Biochemist: The target is a bacterial Trm112 family protein: MPVDEKLLEILCCPVTRASLKVFPENKIRKLNGQIRQNKVKYADHKLVKEPLTEGLITIDEQTVYRIDDYPRMLKELGIPTGQLSGF

The starting binder is a nanobody, numbered sequentially rather than by an antibody scheme: QVQLQESGGGLVQAGGSLRLSCAASGSTSSIYAMDWDRQAPGKQRELVATIESGGSTNYADSVKGRFTISRDNAKNTVYLQMNSLKPEDTAVYYCNARAYPYPDMLVMYWGQGTQVTVSS

A model of the two together, with the target as the first chain:
Amino acid sequence: MPVDEKLLEILCCPVTRASLKVFPENKIRKLNGQIRQNKVKYADHKLVKEPLTEGLITIDEQTVYRIDDYPRMLKELGIPTGQLSGF
Amino acid sequence: QVQLQESGGGLVQAGGSLRLSCAASGSTSSIYAMDWDRQAPGKQRELVATIESGGSTNYADSVKGRFTISRDNAKNTVYLQMNSLKPEDTAVYYCNARAYPYPDMLVMYWGQGTQVTVSS
């Protein structure tokens, strides 16, 4: 499912209802480096094992959500940015 | 897709009452919750009241005891009864619907808003 401007208008953070924006590819690469080091957990404290190909970030830059065919917008699937180095 | 239409706003004196309506149309079966938000001039939008498909309700502290959210399932319409209105209740009131058109993809649909003005 392509993430276009119309879809972004109706997506929201399931915890805070914040708006989302595209998570840039250069930041995805930095996130994926930390994922490969087993340093990144979802909001439910489970380890993120798979690197992201695409993602969205809340407008306040507090939480990343992965896109796997479509945006995975569940509270337990949030990736808090506070755990990330160099964010 | 879900379309939302608010109505019932207007000008009212402090201490008065208004009832807002939000009619939902389209793909309404995926809706699991409906909210009323408000935005006063120069302020951020805030959640006022929620009703879930199971009937559970929740309210902002600033409106508890004065506002009541309810639903008429036959009309696909949610209401906000606003009693004992105060000038600080002046805002544009927005209806929104939270839905899962896909498993694990929360979306939120917004209405255009209806103005409520409470004069002193």

Where do they meet?

Structural biologist: Mostly at target loops, plus helical I10. The binder's CDR3 covers target I10, L11, P14 and the stretch from Y70 to L74, while binder D35 and D37 form salt bridges with target R17. All structures and effects here are computed, not measured.

Biochemist: What happens with binder substitutions Y102→F, D104→G and L106→W?

Structural biologist: The predicted effect is strongly negative. Glycine cannot keep D104's salt bridge to target R72 or its hydrogen bond to Y70, but the mutant has no reliable pose, and any of the three could be responsible.

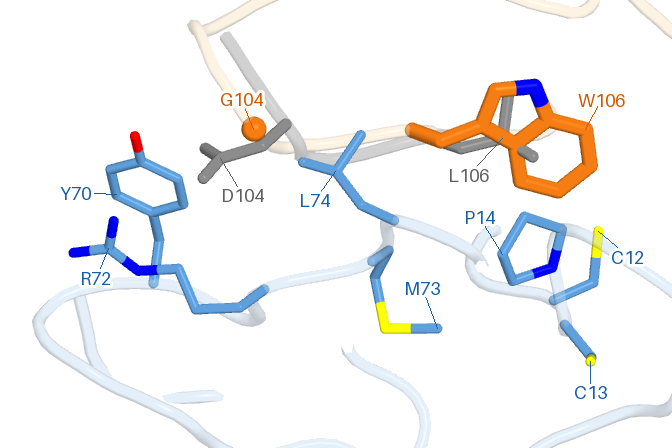
L106→W and D104→G near target P14, R72 and M73, with old side chains gray, new ones orange and target residues blue. Here and below, any dashes link polar atoms that lie close in one sampled model; the discussion ignores those that don't recur across predictions.

Biochemist: And D104→Y, M105→L and M108→N?

Structural biologist: They are predicted to weaken binding greatly. In the baseline, M105 nestles against target M1, L11, Y70 and P71, and M108 against C12 and R17. That packing may suffer, though the new contacts are uncertain.

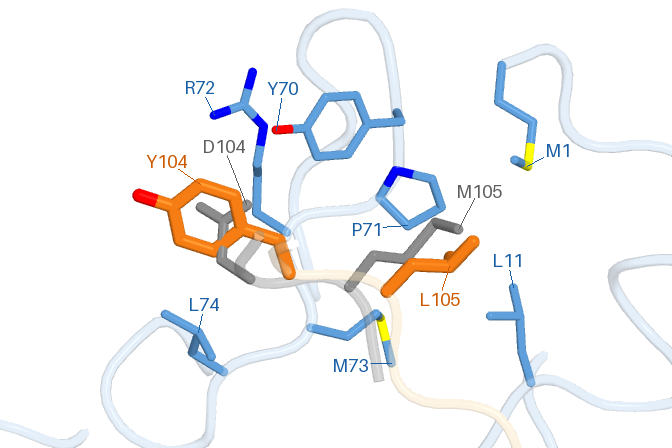
D104→Y and M105→L beside target L11, Y70 and R72.

Biochemist: What about D104→W alone?

Structural biologist: Its predicted effect is negative. Tryptophan gives up the charge that pairs with target R72, and no dependable model shows what it gets in return.

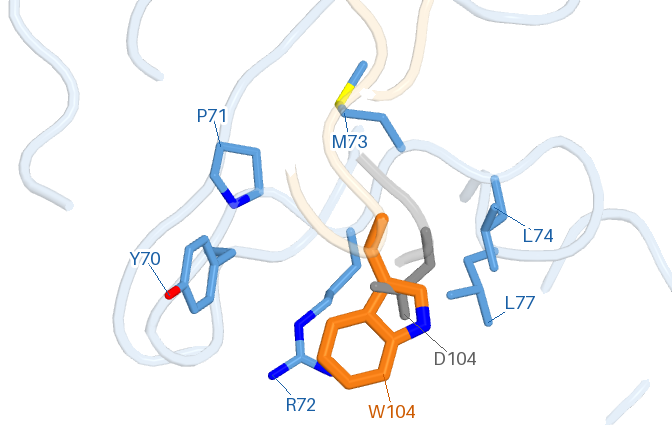
D104→W with target Y70, R72 and L74.

Biochemist: How does Y102→W fare?

Structural biologist: It is predicted to weaken binding. Y102 rests on target M1 and Y70. A larger ring may fit poorly in this loop, but its placement is unresolved.

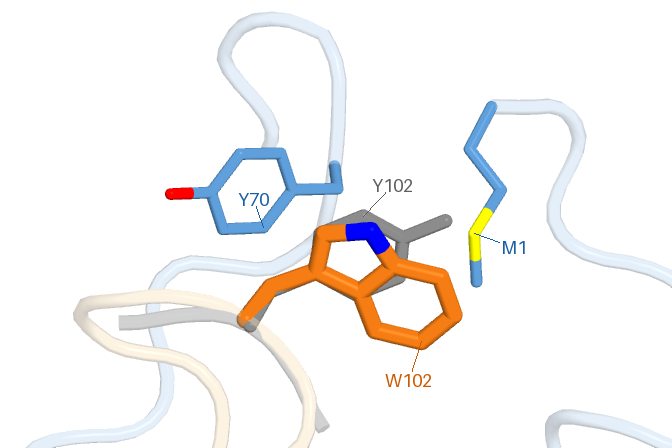
Y102→W beside target M1 and Y70.

Biochemist: Take Y102→L, P103→K and V107→F.

Structural biologist: The computed effect is very negative. The ring on target M1 and Y70 goes, a proline's constraint is lifted, and the valine on target I10 becomes bulkier. Without a trustworthy pose, the cause stays open.

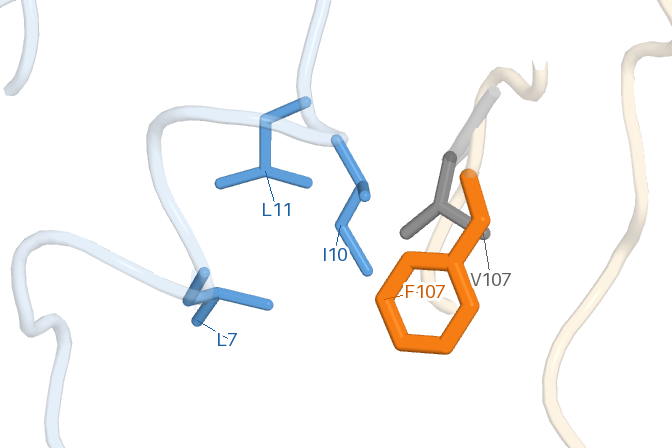
V107→F near target L7, I10 and L11.

Biochemist: What of Y102→E, L106→Y and Y109→P?

Structural biologist: Binding is predicted to weaken sharply, with no settled arrangement. All three original residues pack against the target, Y109 on its I10. Proline could distort the neighbouring backbone, but its effect is not isolated.

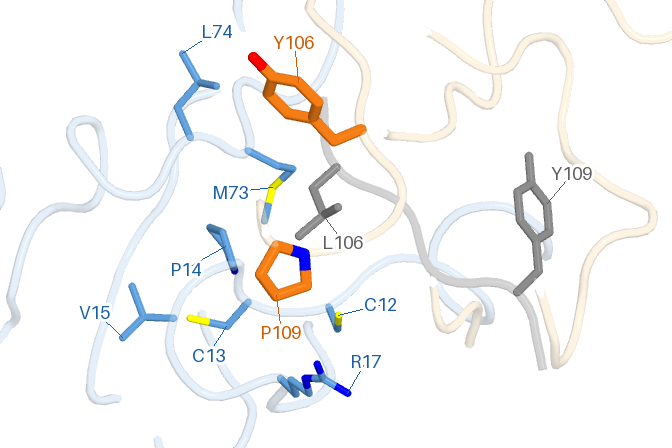
L106→Y and Y109→P with target C12, P14 and M73.

Biochemist: And P103→V by itself?

Structural biologist: The predicted effect is negative. Proline grazes target Y70, and valine only brushes L74. Binder D104 and M105 gain packing on target Y70 and M73 respectively, while binder L47 leaves target R17. These shifts don't clearly explain the loss.

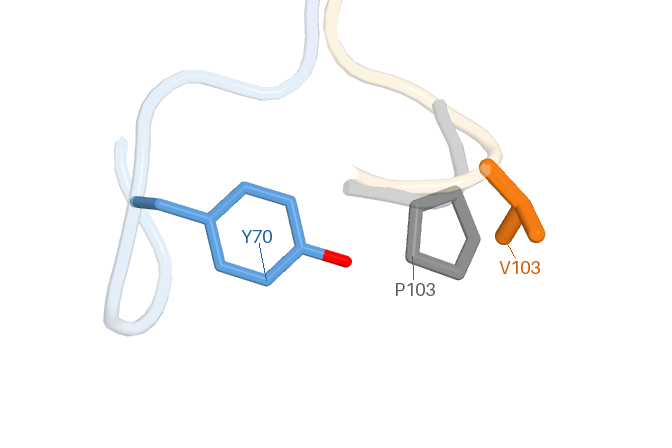
P103→V beside target Y70.

Biochemist: What do Y100→F, D104→E and Y109→G do?

Structural biologist: They are predicted to weaken binding substantially. Y100, on target L74, loses its hydroxyl, the acid facing target R72 lengthens, and the ring on target I10 disappears. The resulting complex is too uncertain to assign blame.

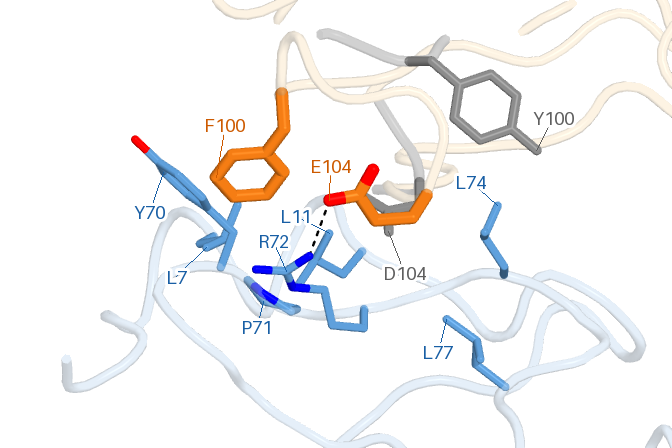
D104→E and Y100→F near target Y70, R72 and L74.

Biochemist: How about D104→W, L106→Y and M108→Q?

Structural biologist: This mutant is predicted to strengthen binding and becomes the baseline. W104 trades aspartate's polar contacts for packing on target R72, L74 and L77, keeping its backbone hydrogen bond to M73. Y106 covers target P14, M73 and L74, and its backbone partner switches from M73 to C12. Q108 keeps the backbone bond to target I10 and adds a hydrogen bond to R17's backbone.

Elsewhere, binder R98 replaces L47 against target R17, V107 gains target L11, and Y102 leaves target M1 and Y70. Since D104→W alone is unfavorable, its effect seems to depend on its neighbours.

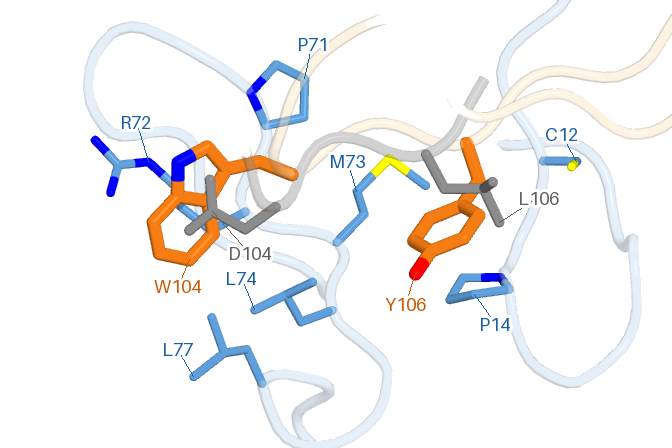
D104→W and L106→Y among target C12, P14, R72, M73 and L74.

Biochemist: From that baseline, what does the reversal Y106→L do?

Structural biologist: Its predicted effect is strongly negative. Leucine keeps the backbone bond to target C12 and lies against C12 and P14, but no longer covers M73 or L74. Binder W104 also loses target L77, although Y102 and M105 gain target Y70 and L7 respectively. Tyrosine's reach across both target loops appears important.

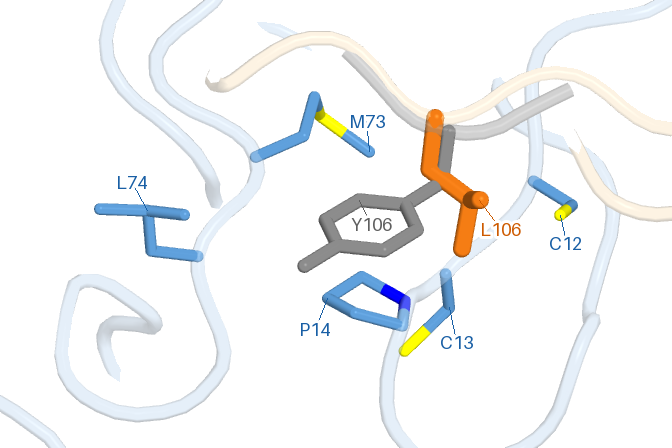
Y106→L with target C12, P14, M73 and L74.

Biochemist: And D35→G, V107→E and Y109→N?

Structural biologist: Predicted binding weakens greatly, and the binder cannot be placed reliably. A salt bridge to target R17 is removed, and polar groups replace side chains packed on target I10. Either change could be costly.

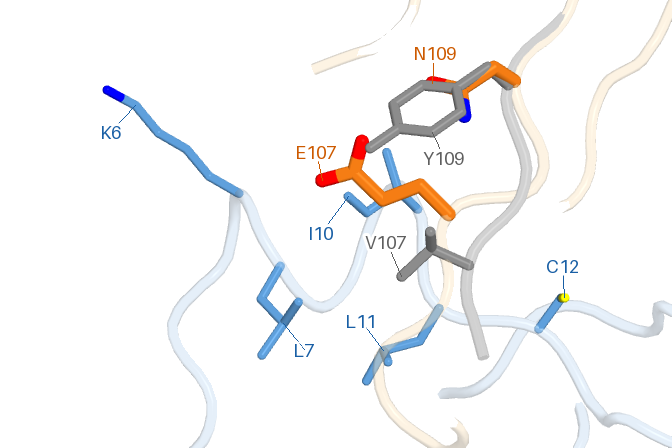
V107→E and Y109→N, overlaid on the baseline pose, near target I10 and L11.

Biochemist: What about V107→Y alone?

Structural biologist: The predicted effect is large and negative. Valine fits against target I10 and L11, where a ring may be too big, though no firm pose confirms that.

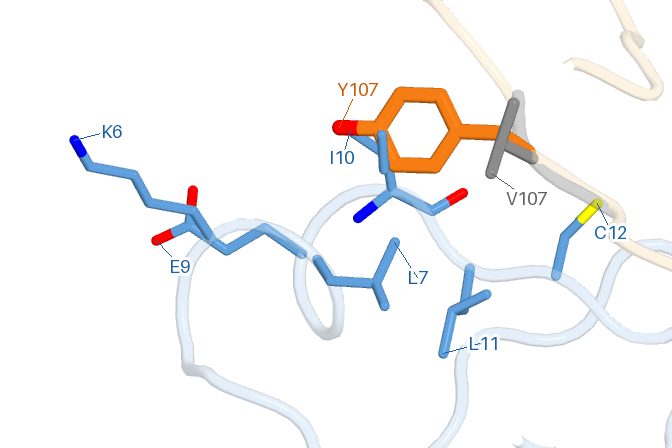
V107→Y, overlaid on the baseline pose, beside target L7, I10 and L11.

Biochemist: Consider Y100→F, Y106→R and V107→I.

Structural biologist: They are predicted to weaken binding severely, leaving the geometry unclear. Y100 now only skims target L74, and isoleucine resembles valine, so losing the ring on target P14, M73 and L74 is a plausible but unproven cause.

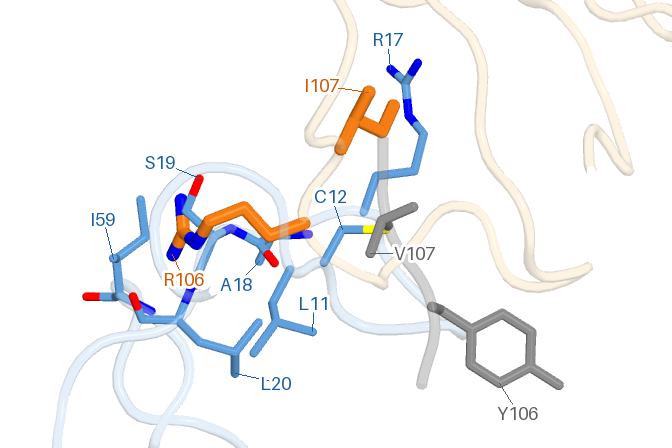
Y106→R and V107→I, superimposed on the baseline pose, with target L11, C12 and R17.

Biochemist: And V107→N?

Structural biologist: Its computed effect is strongly negative, with no credible pose. Asparagine is close to valine in size but polar, which suggests that target I10 and L11 need a hydrophobic partner.

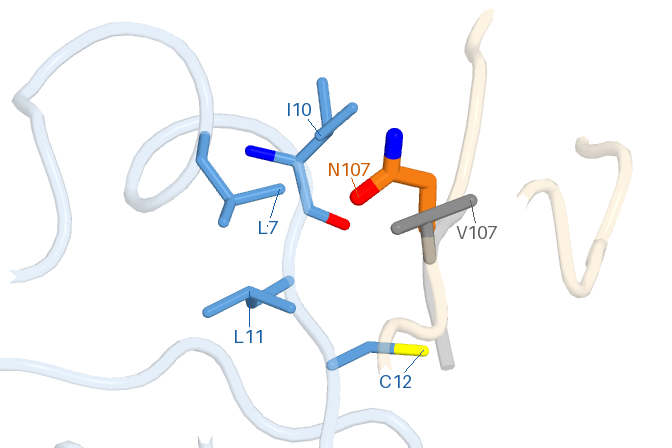
V107→N, superimposed on the baseline pose, near target I10 and L11.

Biochemist: What does Y106→G give?

Structural biologist: Much weaker predicted binding, and an ill-defined complex. Glycine offers no side chain to target P14, M73 or L74, and its flexibility may loosen the backbone pairing with C12.

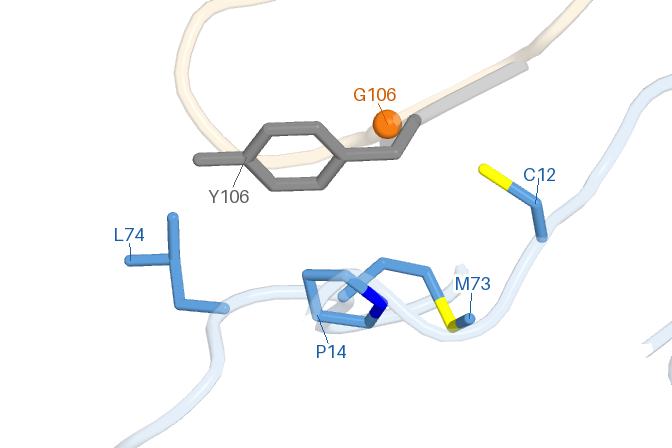
Y106→G beside target C12, P14, M73 and L74.

Biochemist: How do D35→W, Y106→E and V107→I fare?

Structural biologist: The predicted effect is very negative. Both an acid facing target R17 and the ring spanning target P14 and M73 are gone. With placement doubtful, neither can be singled out, nor isoleucine excused.

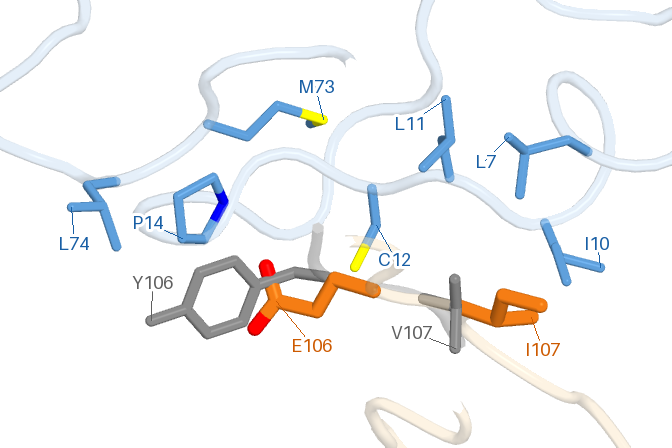
Y106→E and V107→I, laid onto the baseline pose, near target I10, P14 and M73.

Biochemist: What about Y102→W on the present baseline?

Structural biologist: The predicted effect is positive, making this the new baseline. Y102 has no steady contact here, whereas tryptophan reaches target M1 and L7, although W104 loses target L77. The same substitution is unfavorable in the starting design, where tyrosine already has partners. The remodelled loop probably lets the larger ring add hydrophobic contact at little cost.

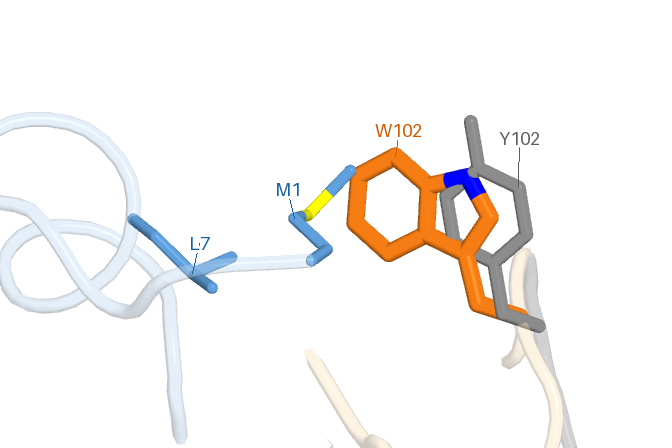
Y102→W with target M1 and L7.

Biochemist: And D35→E?

Structural biologist: It is predicted to weaken binding greatly, so aspartate stays. Glutamate keeps the charge but is longer, suggesting that the salt bridge to target R17, or its surroundings, needs the shorter side chain. No convincing pose is available to check this.

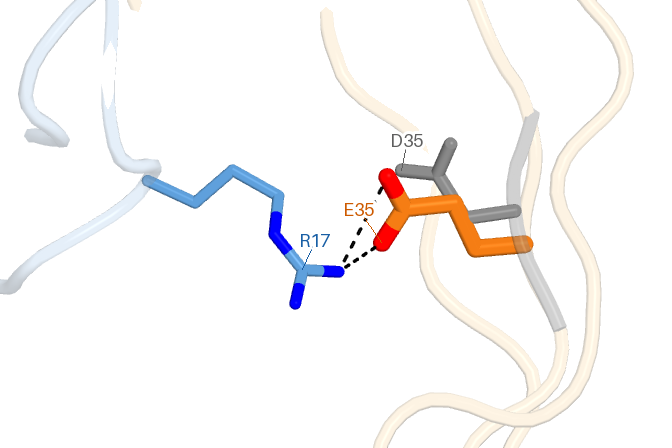
D35→E beside target R17.

Biochemist: Which design is best overall?

Structural biologist: The one carrying Y102→W, D104→W, L106→Y and M108→Q: QVQLQESGGGLVQAGGSLRLSCAASGSTSSIYAMDWDRQAPGKQRELVATIESGGSTNYADSVKGRFTISRDNAKNTVYLQMNSLKPEDTAVYYCNARAYPWPWMYVQYWGQGTQVTVSS

It is predicted to bind far better than the start, with a confidently modelled interface.

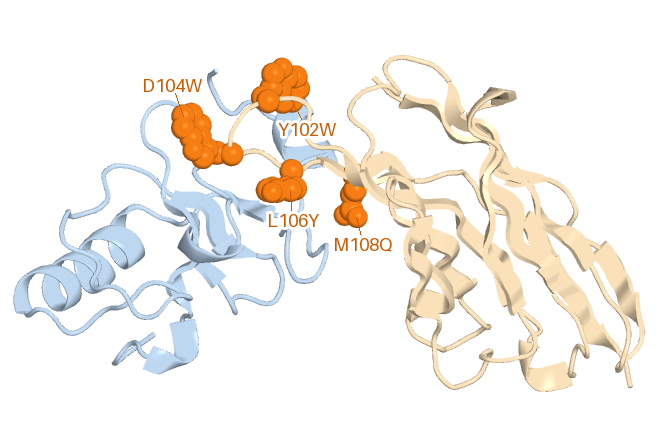
The final complex, with target pale blue, binder pale orange and substituted side chains as orange spheres.

Biochemist: So what does this target want from a binder?

Structural biologist: The predictions favor a CDR3 whose backbone pairs with target M73, C12 and I10 through positions 104, 106 and 108. Along it, they favor tyrosine at 106, spanning target P14, M73 and L74, and small, hydrophobic valine at 107, against target I10 and L11. W104 and Q108 suit this arrangement, though their separate benefits are unknown, and tryptophan at 102 helps once that loop is in place. Binder M105 and Y109 supply further packing, while D35 and D37 offer acids to target R17.

They disfavor replacing the ring at 106 with leucine or glycine, putting bulky or polar residues at 107, and lengthening D35. Replacing P103 with valine is also unfavorable in the starting loop. Judge each substitution in context, because its predicted effect can reverse when its neighbours change.